Q: The target is a PepSY domain-containing protein from Aquificota, possibly just one domain of it: MLLIFLSFTVSILSAQPWYLRDCIEKVIDAKIALDIAERYTGKVYKLYLTKRKSTGECLYKIKGLKGTAIVDGFTGKLIKFYKKR

The starting minibinder is: DEDDEAAARAFGENEEMAARILRQIMAKAPSLSPEERARYERLARELEREGKSHNVQLMVLMQFLVKNGAKEALQQQ

The predicted pose of the binder on its target:
């Protein structure tokens, strides 16, 4: 019973629980990435990590009212901004 | 990159579940020193004051725990 709750907790932070744990340790502070992205996205309502399997690249995906910003997890540079319209 | 987005988005859209997990983390984080807990709580209050969603708070606070040596609390065997 308790193991199910603990595993569930970790899984919610990532769709791929164990390899995203690597990203979460190594990337820049999420608060920094938020602050960088907010001038493009507006108010943020979602922030999550993804990992590109082919390159091992860790990315912050940051969704706000104006669109989605992709921020490089290691450098903090904006890679792309997808305007909502 | 866009292929992973749908799964992560669906996971991250459950705001109510994120709030429950945040409460469980604090209940199950016995490894934090008083100083580490104070820093965690200060960060949590800042995020709440700024109006961040629970999904955003969860991501930021979980990263804090992992980076600041509270790994045992996250594993919770």
């Amino acid at each position: 019973m308790l193991l199910i709750f603990l595993s569930f907790t970790v899984s919610i932070l990532s769709a791929q629980p164990w390899y995203l744990r690597d990203c979460i340790e190594k990337v820049i502070d999420a608060k920094i990435a938020l602050d960088i992205a907010e001038r493009y996205t507006g108010k943020v309502y979602k922030l999550y990590l993804t990992k590109r399997k082919s390159t091992g690249e860790c990315l912050y995906k940051i969704k706000g009212l104006k669109g989605t910003a992709i921020v490089d997890g290691f450098t903090g540079k904006l890679i792309k901004f997808y305007k909502k319209r | 990159d866009e292929d992973d987005e749908a799964a992560a988005r669906a996971f991250g859209e459950n705001e109510e579940m994120a709030a429950r997990i945040l409460r469980q983390i604090m209940a199950k984080a016995p490894s934090l020193s008083p100083e580490e807990r104070a820093r965690y709580e200060r960060l949590a209050r800042e995020l709440e004051r700024e109006g961040k969603s629970h999904n955003v708070q969860l991501m930021v606070l979980m990263q804090f725990l992992v980076k600041n040596g509270a790994k045992e609390a996250l594993q919770q065997q």

A: The structures here are computed, so every effect on binding is a prediction, not a measurement.

Q: Does Q76D make the binder stick better to the target?

A: No, predicted binding stays roughly where it is. The binder's loop residue Q76 only grazes target L6, and aspartate finds no lasting partner, so little seems to be at stake. The starting design remains the incumbent, the best so far.

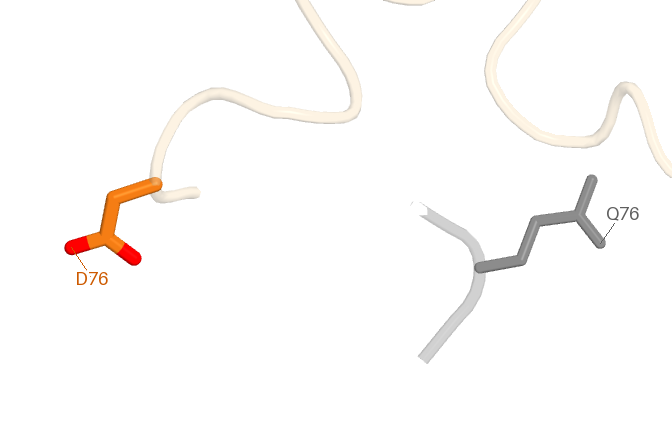
Q76D, with the old binder overlaid on the new pose and no target residue close enough to draw; close-ups show old side chains in gray, new ones in orange and target residues in blue. Each close-up shows one of several predicted models, with close polar atoms joined by dashes; the text goes by what most predictions agree on, which may be fewer bonds.

Q: Would A6P give a firmer hold?

A: Yes, the modelled hold is firmer, and this mutant becomes the incumbent. Neither alanine nor proline keeps a target contact from this spot in the first helix. The binder repositions, however: its D1 gains a backbone hydrogen bond with target K53 and a salt bridge with K80, and its E2 meets target T50. Proline's rigidity may steer this acidic N-terminal tail into place.

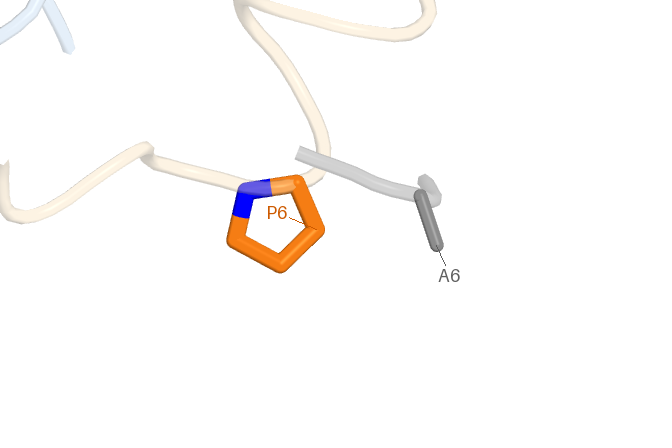
A6P, with the old binder overlaid on the new pose and no target residue close enough to draw.

Q: Is Q63N expected to increase affinity?

A: No, a decrease is expected. From the fourth helix, binder Q63 hydrogen-bonds to target Y60 and the backbone of I24, I28 and A30. Asparagine keeps only A30 and Y60, probably because it is one carbon shorter. The new tail contacts also disappear.

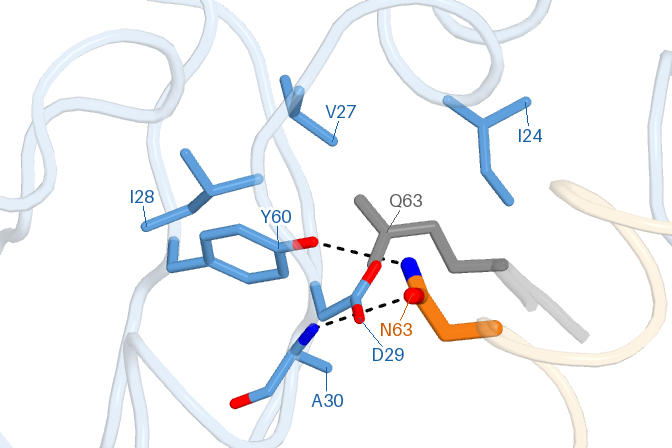
Q63N beside target I24, I28, A30 and Y60.

Q: Does K67Y improve binding?

A: No, predicted binding is far worse. Binder K67 lies against target E25, hydrogen-bonds to the V27 backbone and forms a salt bridge with D29. Losing a positive charge at this acidic patch is a plausible cause, but the mutant's placement is too uncertain to say what tyrosine does.

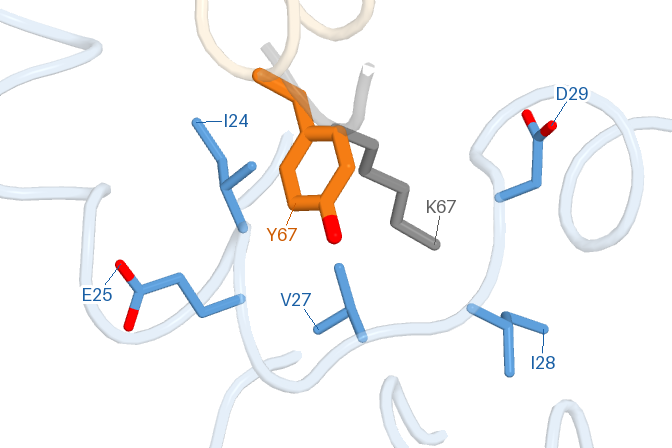
K67Y with target E25, V27 and D29.

Q: Would the binder hold on more firmly with N55W?

A: No, less firmly in the model. Binder N55, in the fourth helix, touches target K46 and hydrogen-bonds to the backbone of L47. Tryptophan does neither and just brushes Y45, as the binder moves and loses tail contacts. A small polar group seems to suit this strand better.

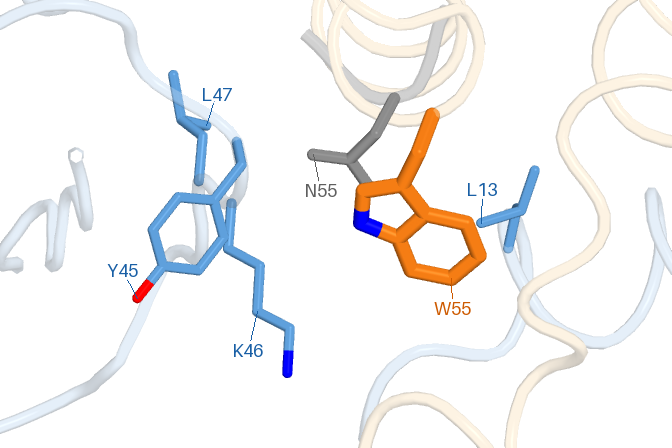
N55W near target Y45, K46 and L47.

Q: Should F11E raise affinity?

A: No, a large decrease is expected. The binder's loop residue F11 rests against target Q16, whereas glutamate only skims Y45 in an altered pose with fewer tail contacts. The aromatic ring may help seat this loop.

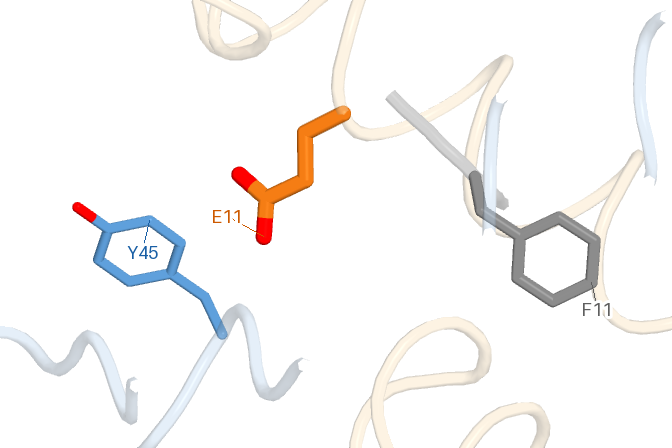
F11E near target Y45, with the old binder overlaid on the new pose.

Q: Does F11P+K71A make it stick better?

A: No, predicted binding worsens. Proline gives up the contact with target Q16, and alanine, in the binder's fifth helix, gives up a salt bridge with target E25. Neither finds another partner, and their effects cannot be separated.

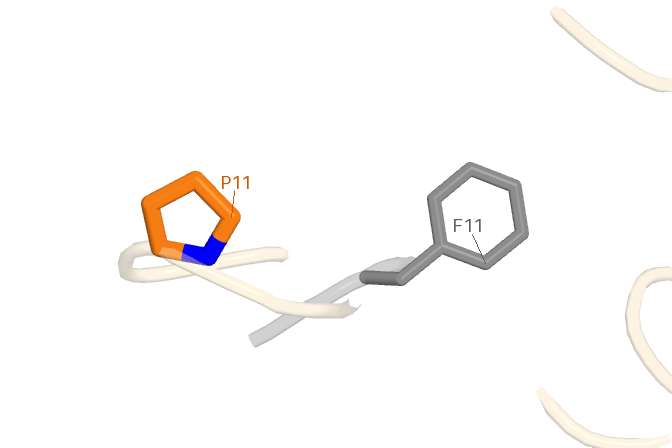
F11P, with the old binder overlaid on the new pose and no target residue close enough to draw.

Q: Would F11L tighten the hold?

A: No, the computed hold is looser. Leucine only grazes target I12 and Q16, and the binder's tail loses salt bridges with target K61 and K80. Being hydrophobic is apparently not enough to replace the ring.

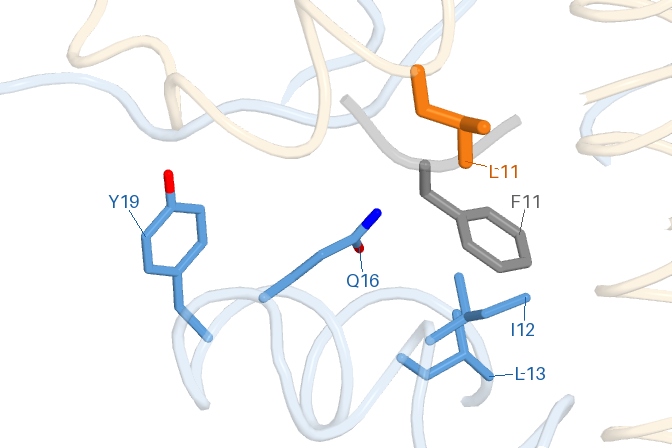
F11L beside target I12, L13, Q16 and Y19.

Q: Is E46D expected to increase affinity?

A: No, a large drop is expected. Binder E46, in the third helix, lies along target K31 and forms a salt bridge with it. Aspartate keeps the charge but loses the contact, which suggests that reach matters. The binder also moves, shedding tail contacts.

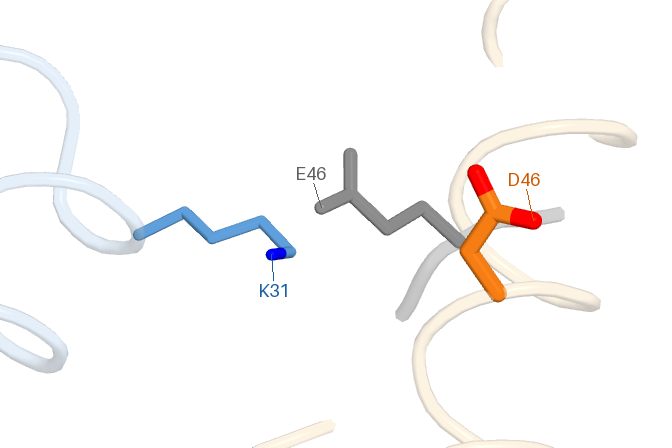
E46D with target K31.

Q: Does E2A help it stick?

A: No, modelled binding is much worse. The binder's tail residue E2 nestles against target T50, I70 and Y82, with a salt bridge to K61 and a hydrogen bond to Y82. Alanine merely brushes R52, and binder D1 and D3 lose their backbone bonds to target K53 and K51. The glutamate appears to anchor the tail.

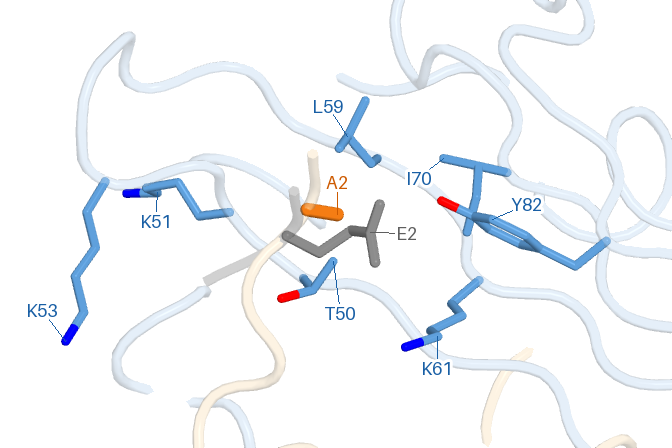
E2A among target T50, K61, I70 and Y82.

Q: Would L43R hold the target more firmly?

A: No, far less firmly, by prediction. Binder L43, in the third helix, leans on target K31. Arginine instead forms a salt bridge with target D29, while the binder moves and loses tail contacts. The new bridge apparently cannot compensate, and a positive charge may sit poorly near K31.

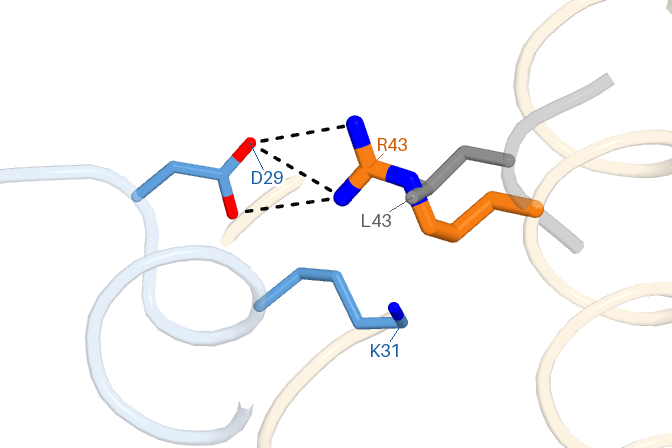
L43R with target D29 and K31.

Q: Should affinity rise with E13Q?

A: No, it is expected to fall. The binder's loop residue E13 forms a salt bridge with target K46. Glutamine, similar in size but neutral, keeps no contact, and the tail loses some of its own. The charge is probably what counts.

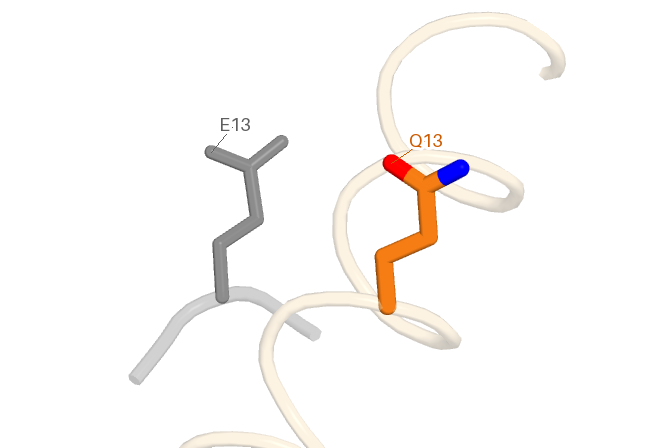
E13Q, with the old binder overlaid on the new pose and no target residue close enough to draw.

Q: Does R9V+K52Y improve binding?

A: No, predicted binding is worse. In the binder's first helix, valine still touches target Y48 but lacks R9's backbone hydrogen bond to target K46. At loop position 52, tyrosine keeps the contact with target L34, swaps a salt bridge with E38 for a hydrogen bond, and adds K43. Tail contacts are lost too, and neither replacement can be blamed alone.

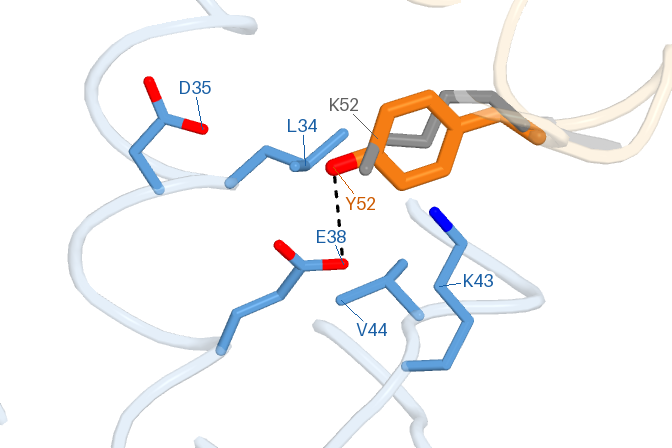
K52Y beside target L34, E38 and K43.

Q: Would L43S give a firmer grip?

A: No, the modelled grip is weaker. Serine loses touch with target K31, and binder V56 leaves target V44 and Y45. Serine probably offers too little nonpolar surface for the lysine's carbon chain.

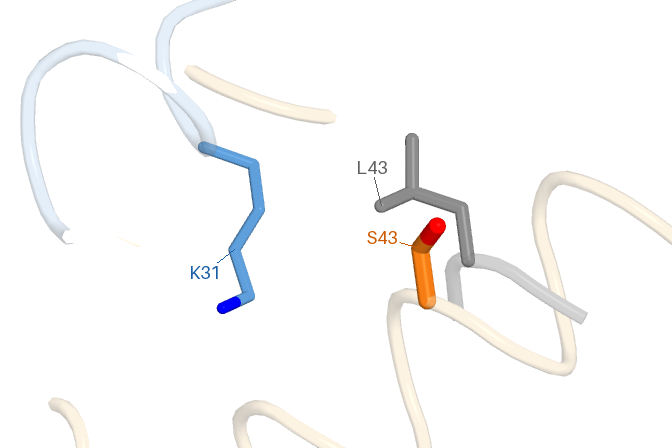
L43S with target K31.

Q: Is R9M expected to increase affinity?

A: No, a decrease is expected. Methionine leaves target K46 and Y48 for Q16, L20, I24 and L49, including a backbone bond to L49. The binder rearranges and loses tail contacts. Since these also go in the valine mutant, arginine may help keep the N-terminal region aligned.

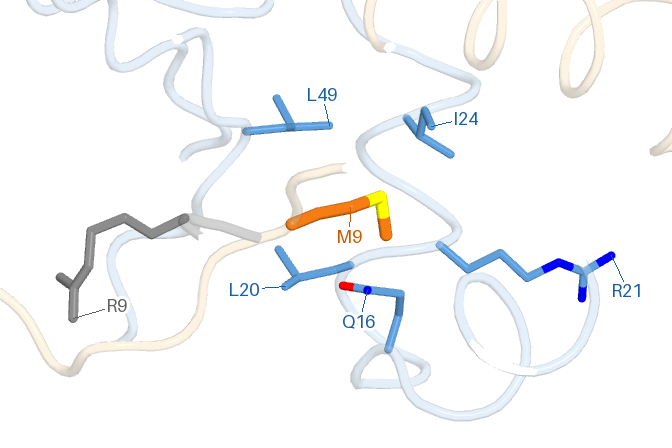
R9M among target Q16, L20, I24 and L49, with the old binder overlaid on the new pose.

Q: Does L43Q make it stick better?

A: No, computed binding worsens. Glutamine makes only glancing contact with target K31, and binder E2 and V56 lose target Y82 and Y45, respectively. A polar side chain again seems a poor substitute for leucine.

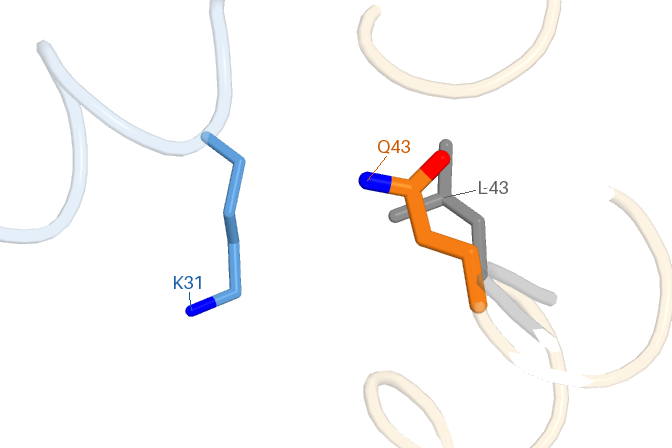
L43Q with target K31.

Q: Would F11M hold on more firmly?

A: No, much less firmly in the model. Methionine touches target Y48 instead of Q16, and the repositioned binder loses tail contacts. Every replacement tried here fits a preference for the ring, though the contacts do not explain why methionine fares worse than leucine.

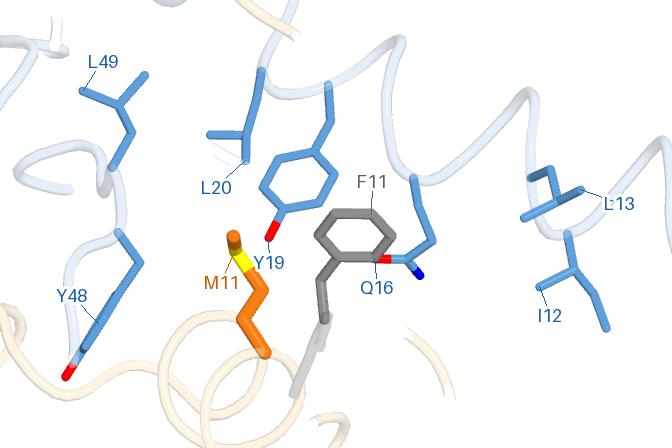
F11M with target I12, Q16 and Y48.

Q: Is K52Y+Q76M expected to raise affinity?

A: Yes, an increase is expected, and this mutant becomes the incumbent. Tyrosine again lies against target L34, E38 and K43, with a hydrogen bond to E38 replacing the salt bridge. Binder position 76, previously without a steady partner, now pairs its backbone with target V10 and touches I12. Both may benefit from added nonpolar contact, but neither is tested alone.

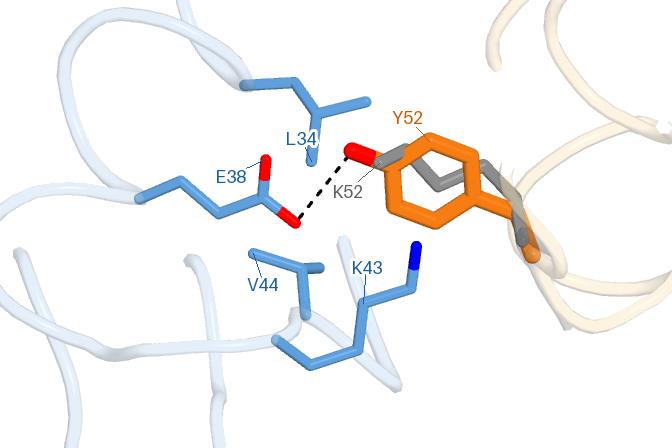
K52Y beside target L34, E38, K43 and V44.

Q: Does L43D improve binding?

A: No, predicted binding is worse. Although opposite in charge to target K31, aspartate makes no lasting contact with it, and binder E46 and E50 lose their salt bridges to that lysine. All the variants here suggest that leucine's nonpolar contact helps hold K31 in place.

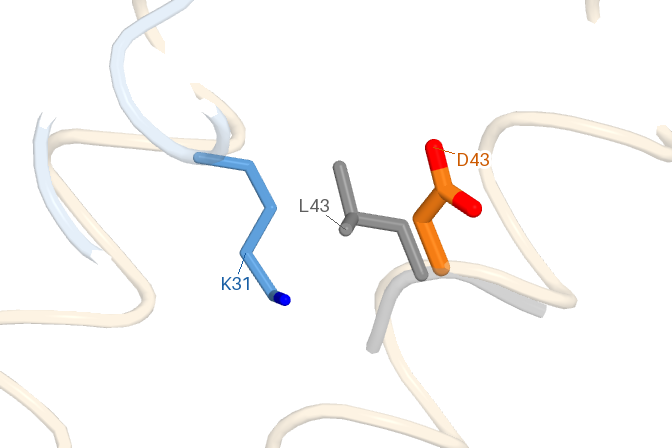
L43D with target K31.

Q: Which design comes out best overall?

A: The one carrying A6P+K52Y+Q76M, which has a confidently modelled interface and is predicted to bind far better than the start: DEDDEPAARAFGENEEMAARILRQIMAKAPSLSPEERARYERLARELEREGYSHNVQLMVLMQFLVKNGAKEALQMQ

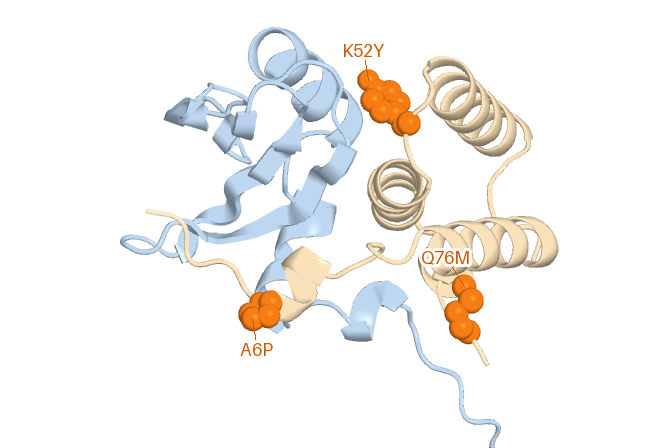
The final complex, with the target in pale blue, the binder in pale orange and side chains that differ from the start as orange spheres.

Q: What does this target want from a binder?

A: The predictions favor acidic side chains facing its lysines: binder E2 at target K61, E13 at K46, and a full-length E46 at K31, with nonpolar L43 alongside. In the binder's fourth helix, they favor long, polar Q63 and small, polar N55 for bonding to the target's backbone, and positive K67 facing target E25 and D29.

They also favor the binder's aromatic F11, its R9, and P6, which seems to position the tail indirectly. Binder Y52 and M76 are favored as a pair, meeting target L34 and I12, respectively.

They argue against shortening side chains that reach a polar partner, removing paired charges, putting a bulky ring at binder position 55, or making position 43 polar or charged. New local contacts tend not to pay when the tail loses its hold on the target.